Q: A tryptophan sits in a loop of the target, a PASTA domain-containing protein from Pseudonocardiaceae, facing an antibody Fv.

Target: MEQPDMVEVPNLVGLTVPIARGLGHDAGLVVTGPDLDGPALGALTWPGTWVVTAQNPPGGRRLRRADVVRIEFEKFREHGGA

Starting Fv: VH: EVQLLESGGGLVQPGGSLRLSCAASGFTFSSYLMNWVRQAPGKGLEWVSSIEPSGGTTYYADSLKGRFTISRDNSKNTLYLQMNSLRAEDTAVYYCARKDDFGLDIWGQGTLVTVSS VL: QSVLTQPPSASGTPGQRVTISCTGTSSDNLLLDELSWYQQLPGTAPKLLIYGAIFRPSGVPNRFSGSKSGTSASLAISGLRSEDFADYYCGTPDVKEEKLVFGGGTRLEIK

Predicted starting complex, target first:
Amino acid sequence: MEQPDMVEVPNLVGLTVPIARGLGHDAGLVVTGPDLDGPALGALTWPGTWVVTAQNPPGGRRLRRADVVRIEFEKFREHGGA
Amino acid sequence: EVQLLESGGGLVQPGGSLRLSCAASGFTFSSYLMNWVRQAPGKGLEWVSSIEPSGGTTYYADSLKGRFTISRDNSKNTLYLQMNSLRAEDTAVYYCARKDDFGLDIWGQGTLVTVSS
Amino acid sequence: QSVLTQPPSASGTPGQRVTISCTGTSSDNLLLDELSWYQQLPGTAPKLLIYGAIFRPSGVPNRFSGSKSGTSASLAISGLRSEDFADYYCGTPDVKEEKLVFGGGTRLEIK
Repeated sequence: MEQPDMVEVPNLVGLTVPIARGLGHDAGLVVTGPDLDGPALGALTWPGTWVVTAQNPPGGRRLRRADVVRIEFEKFREHGGA
Repeated sequence: EVQLLESGGGLVQPGGSLRLSCAASGFTFSSYLMNWVRQAPGKGLEWVSSIEPSGGTTYYADSLKGRFTISRDNSKNTLYLQMNSLRAEDTAVYYCARKDDFGLDIWGQGTLVTVSS
Repeated sequence: QSVLTQPPSASGTPGQRVTISCTGTSSDNLLLDELSWYQQLPGTAPKLLIYGAIFRPSGVPNRFSGSKSGTSASLAISGLRSEDFADYYCGTPDVKEEKLVFGGGTRLEIK
């Protein structure tokens, strides 16, 4: 489609940040951290593994291509077999 | 248009020092984690060091044993690597690389450091 | 300490599909979520091919694809062309230590 109408926001909560970013980009959206003028998402999610805890807008909402989905995330802690 | 350009490589004797620079253009340098990666002739890629956007936190490969210092000057859009107590095994092409969200998406062309008598 | 193991070489003929593996030392699938693949043509700097183990940046042809399963990631090249002769590296942040790790590299030879 040369002029897409709307794309559906994927459900990103619970995914690691790299997977969430890739899914958003494949859907035609821009996944970003809480502050567009702040550090790039990759600088906020290293070191360690980070998991999406919230997104805006929520999954299932419709947006135009290249619109922004903001995510909140926290560092994942391995449990058990440590 | 996004570019990284390394400089400062050359021939140096063992035990010597050298400072590499990486000039960034075409993006907001101060928003990105920056890296040095090296590649000895005929060998694979080896991560050297990373620095957070503010310059406040730095990370180093264990093999450097405190001999190298990464720094940045965000007002000049420049990344640095100070290399001291150089050894023959430090001979490599040194790349600077920008970390995008989850990969090193922009690389410079590299600068050659040769440590030899 | 994480280690990424790649075969030192792979080969194929034009039009063929080839795969290159990258195997980590942990069975945790989350380790692979930040894995990237890089192509290095002779005499040039590396180029990002795949991020997040499975996603293609803009401008990378869709004949390059990534996958992951268990402790392994794979790069597949379909419709192999002579210009695909290059070295291929996987790389990932070490989730337990504050460092980046690369595989040893795979030299792809086109017959």

How do the two meet?

A: Every structure and outcome here comes from computation, with nothing measured in an assay. HC and LC mark the antibody's heavy and light chains, unprefixed residues are the target's, and numbering is sequential along each chain.

That tryptophan, W46, is surrounded by HC L33, HC Y59, HC K99, LC P93 and LC L100. On the target's nearby helix, R21 forms a salt bridge with HC D101 and touches HC F102 and LC Y51.

Q: What does LC P93→H do in CDR-L3?

A: It ranks better and becomes the baseline. The proline only rests against W46. Histidine hydrogen-bonds to W46 and the G48 backbone while extending the packing to P47 and G48, so a ring with polar atoms seems to suit this loop.

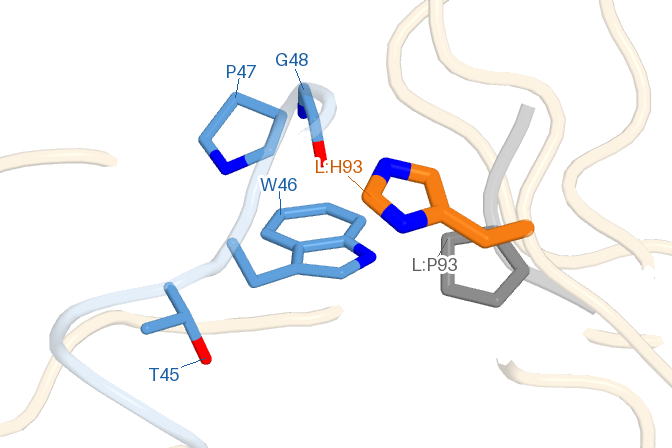
LC P93→H is shown with the old side chain in gray, the new one in orange, and target residues T45, W46, P47 and G48 in blue. These views use one predicted model apiece and draw its polar contacts as dashes; a bond that most other predictions lack is treated as absent in the text.

Q: And HC K99→Q, in CDR-H3?

A: Predicted affinity is lower, so lysine stays. It lies against W46 and hydrogen-bonds to the G42 backbone. Glutamine loses that bond and only grazes W46, and HC S50 loses its packing there too. The shorter, neutral side chain probably cannot serve both sites.

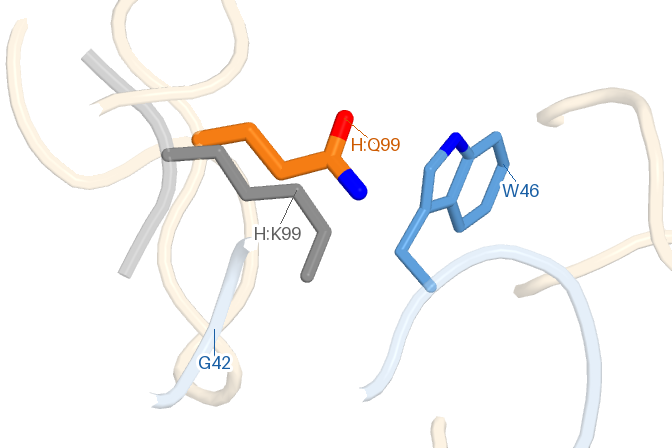
HC K99→Q is shown with G42 and W46.

Q: What about HC S31→N + HC P53→I?

A: The pair is expected to enhance affinity, and both are carried forward. In CDR-H1, asparagine keeps serine's main-chain hydrogen bond with A40, adds bonds to the D37 and G38 backbone, and sits against G38 and P39. In CDR-H2, isoleucine meets P39 where proline met A43. HC D101 also gains a main-chain bond with G42, and HC F102 reaches L41. Fuller coverage of this loop plausibly helps, though neither mutation can be credited alone.

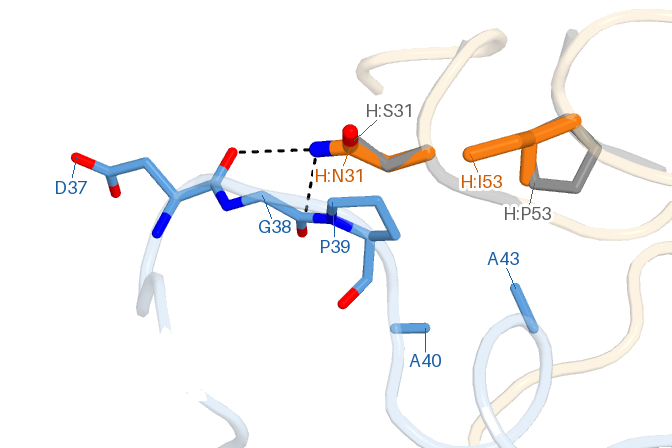
HC S31→N + HC P53→I appears beside D37, G38, P39, A40 and A43.

Q: How does HC N31→M + HC D101→P fare?

A: It is predicted to be neutral, and the baseline stands. Methionine keeps the contacts with G38, P39 and A40 but drops the hydrogen bonds to D37 and G38. Proline, in CDR-H3, still touches R21 but gives up the salt bridge and the bonds to L41 and G42. The contacts do not explain why these losses cost so little.

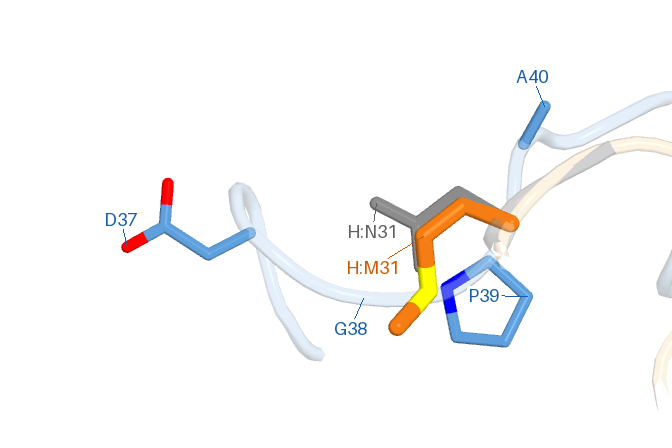
HC N31→M is drawn with D37, G38, P39 and A40.

Q: And HC D101→N alone?

A: It ranks about the same and is not kept. Asparagine loses the R21 salt bridge but contacts P18 and L41 and hydrogen-bonds to T45 and the G42 backbone. Meanwhile HC K99 lets go of G42, and HC F102 of V17 and P18. The new contacts may offset the losses, and the negative charge looks dispensable.

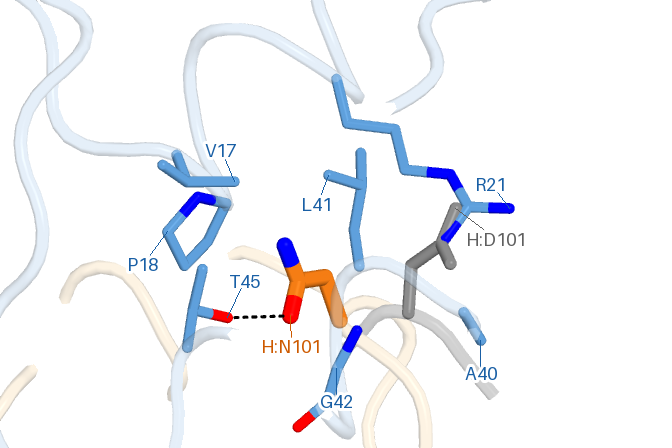
HC D101→N is shown among P18, R21, L41, G42 and T45.

Q: What happens with LC V95→I in CDR-L3?

A: Predicted affinity is essentially unchanged, so valine remains. Either side chain touches G48, and the extra carbon finds no new partner.

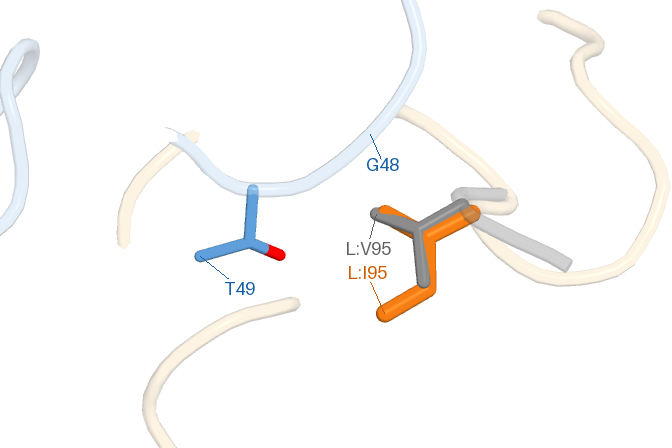
LC V95→I appears next to G48 and T49.

Q: What of HC S50→Y + LC F55→Y, in CDR-H2 and CDR-L2?

A: This mutant is predicted to destabilize the complex greatly and is dropped. HC Y50 presses against W46 and hydrogen-bonds to it, where serine hardly reaches. LC Y55 gains H25 and hydrogen bonds to D26 and the G22 backbone, but leaves I19 and L23, which phenylalanine covers. CDR-H3 loses bonds to G42 and a contact with L41, although LC E98 gains a salt bridge with K75. Lost hydrophobic cover or crowding near W46 could be responsible.

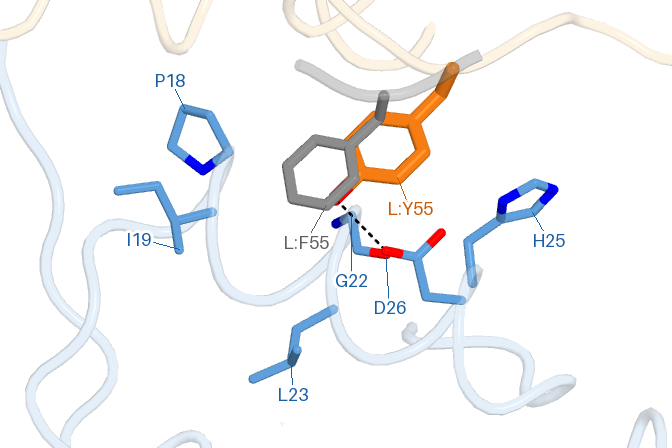
LC F55→Y is shown with I19, G22, L23, H25 and D26.

Q: How about HC N31→R + HC S50→D?

A: The predicted effect is neutral, and neither is adopted. Arginine keeps the bonds to D37 and A40, loses the one to G38, and leans on D37 instead of P39. Aspartate turns serine's faint touch on W46 into packing and a hydrogen bond, while LC L100 loses W46. This looks like an even trade.

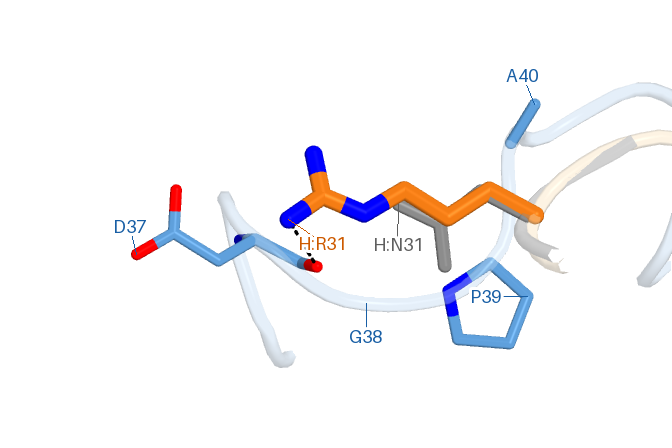
HC N31→R is drawn beside D37, G38, P39 and A40.

Q: What does HC F102→L do in CDR-H3?

A: It ranks level with the baseline, which stays. Phenylalanine spans V17, P18, R21 and L41, whereas leucine reaches only R21. Hydrogen bonds from HC K99 and HC D101 to G42, and from LC Y51 to R21, also go. The ring appears unnecessary, though the contacts do not show why.

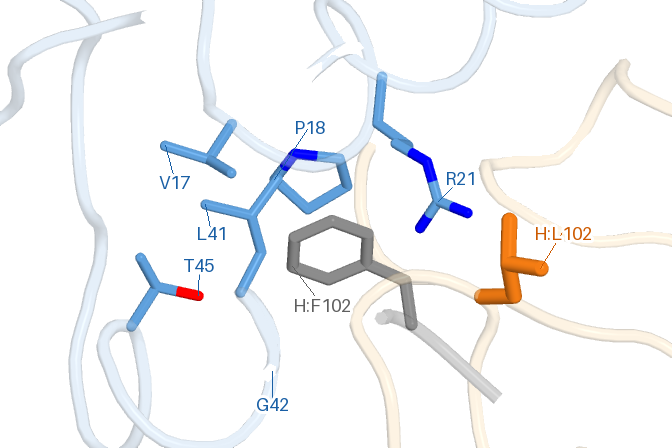
HC F102→L is shown among V17, P18, R21 and L41.

Q: And LC F55→L?

A: That mutation is expected to reduce affinity, so phenylalanine is retained. Its ring lies across I19, G22, L23 and D26, while leucine meets only H25. HC D101 loses its bonds to L41 and G42, and LC D33 its bond to T16, though LC D33 gains P18 and LC E98 pairs with K75. Glycine leaves a shallow spot on a helix, and a flat nonpolar ring probably fills it best.

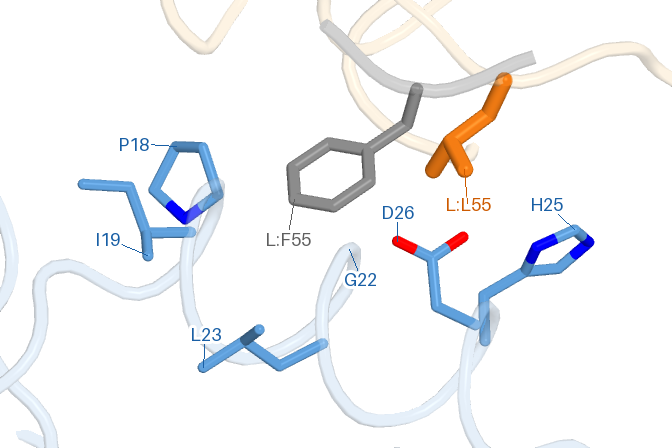
LC F55→L appears with I19, G22, L23, H25 and D26.

Q: What comes of HC N31→D + LC D33→K?

A: It ranks far worse and is discarded. The mutant has no reliably modelled binding arrangement, so its contacts are unknown. In the baseline, HC N31 bonds to the D37 and G38 backbone, and LC D33, in CDR-L1, bonds to T16 and touches I19. Aspartate lacks asparagine's side-chain donor and might repel D37, while lysine might disrupt the T16 bond. Either could be the cause.

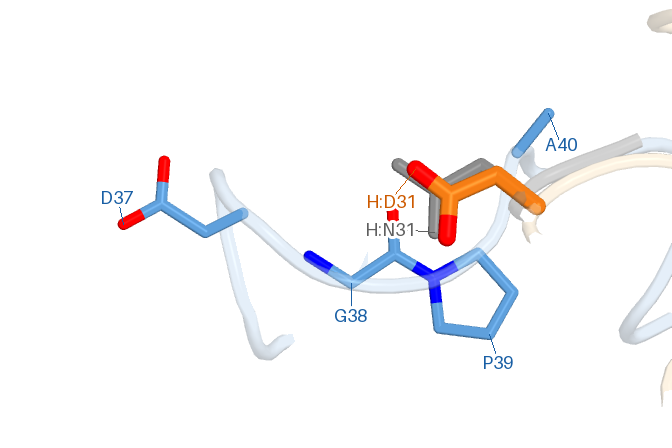
HC N31→D is shown with D37, G38, P39 and A40.

Q: What about LC E34→W, also in CDR-L1?

A: Predicted affinity holds about steady, and the baseline is unchanged. Glutamate touches only P18, and tryptophan adds T45, T49 and W50. However, LC H93 loses its packing against P47 and G48, which may cancel the gain.

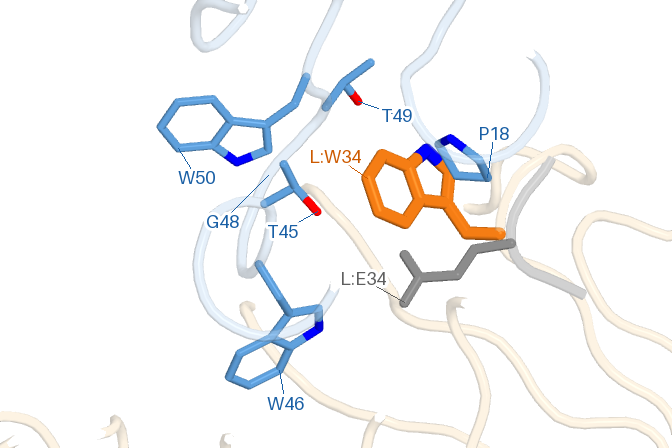
LC E34→W is drawn among P18, T45, T49 and W50.

Q: And HC F102→I + LC E34→L?

A: Together they are predicted to be beneficial, and both join the baseline. Isoleucine keeps only R21 of phenylalanine's partners, and leucine touches P18 as glutamate does. HC D100 takes over bonding to the G42 backbone from HC K99, and HC D101 reaches V17, while HC L33 leaves A43 and HC Y59 leaves P47. A modest nonpolar side chain may suit P18, or CDR-H3 may settle more favorably, but no mutant isolates either mutation.

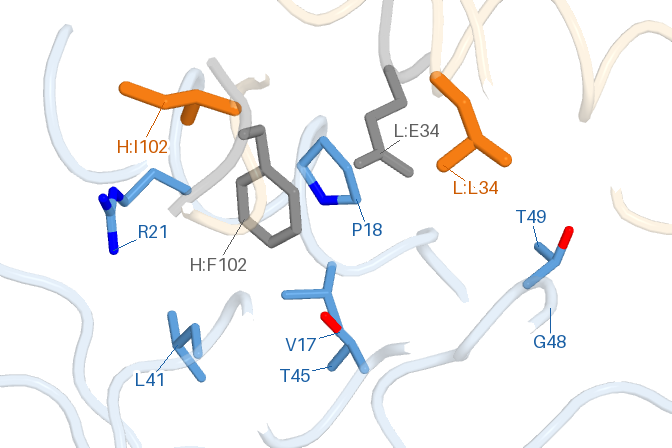
HC F102→I + LC E34→L appears with V17, P18, R21 and L41.

Q: What does the framework mutation LC Y51→M do?

A: Predicted affinity is much lower, so tyrosine stays. It rests against R21 and G22, whereas methionine merely brushes R21. CDR-H3 contacts shift around V17, P18, R21 and G42, and LC D33 loses its packing with T16. The flexible chain seems a poor substitute for a broad ring against this helix.

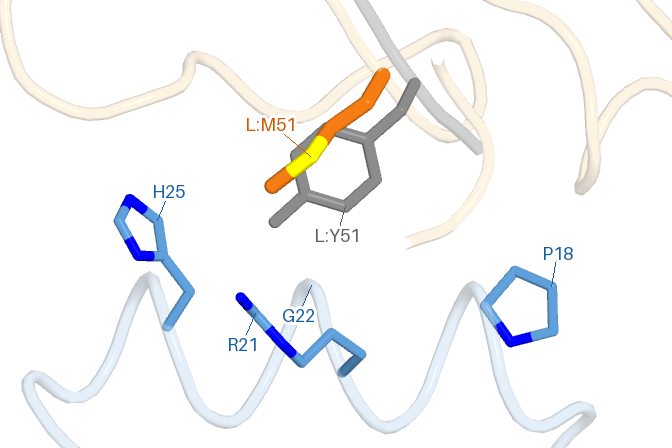
LC Y51→M is shown beside P18, R21, G22 and H25.

Q: How does HC L33→Y + LC D33→N fare?

A: It is predicted to be strongly deleterious and is not kept. In CDR-H1, tyrosine holds on to W46 and adds A43, while in CDR-L1 asparagine keeps I19 but loses T16 altogether. HC D101 gains packing with R21, but LC Y51 loses it, and LC H93 no longer packs against P47 and G48. The missing T16 bond or added bulk near W46 could explain the drop.

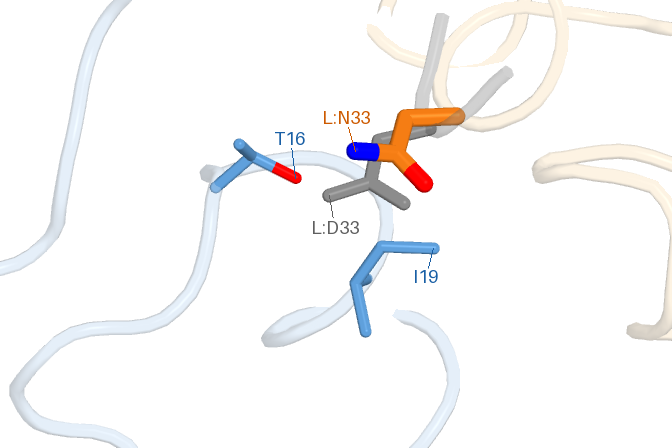
LC D33→N is drawn with T16 and I19.

Q: Which design is best overall?

A: The one carrying HC S31→N + HC P53→I + HC F102→I + LC E34→L + LC P93→H. It ranks far better than the start, and its interface is predicted with confidence.

Final Fv: VH: EVQLLESGGGLVQPGGSLRLSCAASGFTFSNYLMNWVRQAPGKGLEWVSSIEISGGTTYYADSLKGRFTISRDNSKNTLYLQMNSLRAEDTAVYYCARKDDIGLDIWGQGTLVTVSS VL: QSVLTQPPSASGTPGQRVTISCTGTSSDNLLLDLLSWYQQLPGTAPKLLIYGAIFRPSGVPNRFSGSKSGTSASLAISGLRSEDFADYYCGTHDVKEEKLVFGGGTRLEIK

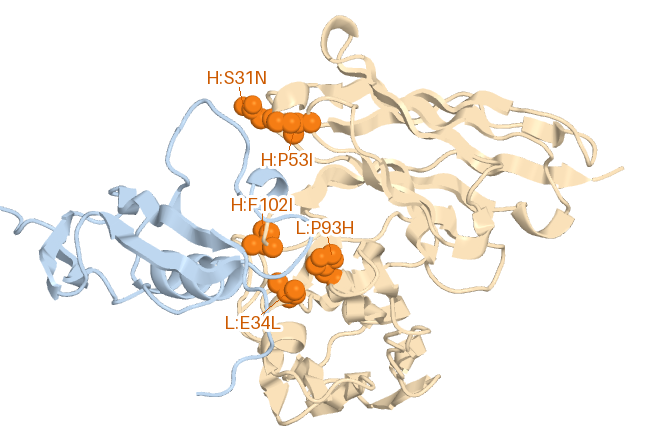
The final complex is shown with the target in pale blue, the binder in pale orange, and side chains that differ from the start as orange spheres.

Q: What does this target want from a binder?

A: Around W46, the predictions favor a hydrogen-bonding histidine at LC 93 and a long lysine at HC 99. Along the helix, they favor tyrosine at LC 51 and phenylalanine at LC 55, with aspartate at LC 33 beside T16. Asparagine at HC 31 and isoleucine at HC 53 are favored as a pair on the D37 to A40 loop, as are the aliphatic HC I102 and LC L34 near R21 and P18. HC 101 tolerates losing its salt bridge.

The predictions argue against replacing the rings at LC 51 and LC 55 with nonaromatic chains. Changing LC D33, or placing tyrosine at HC 33, HC 50 or LC 55, also looks risky, although that evidence comes only from paired mutations. Added contacts offer no assurance of higher predicted affinity when neighbors lose theirs.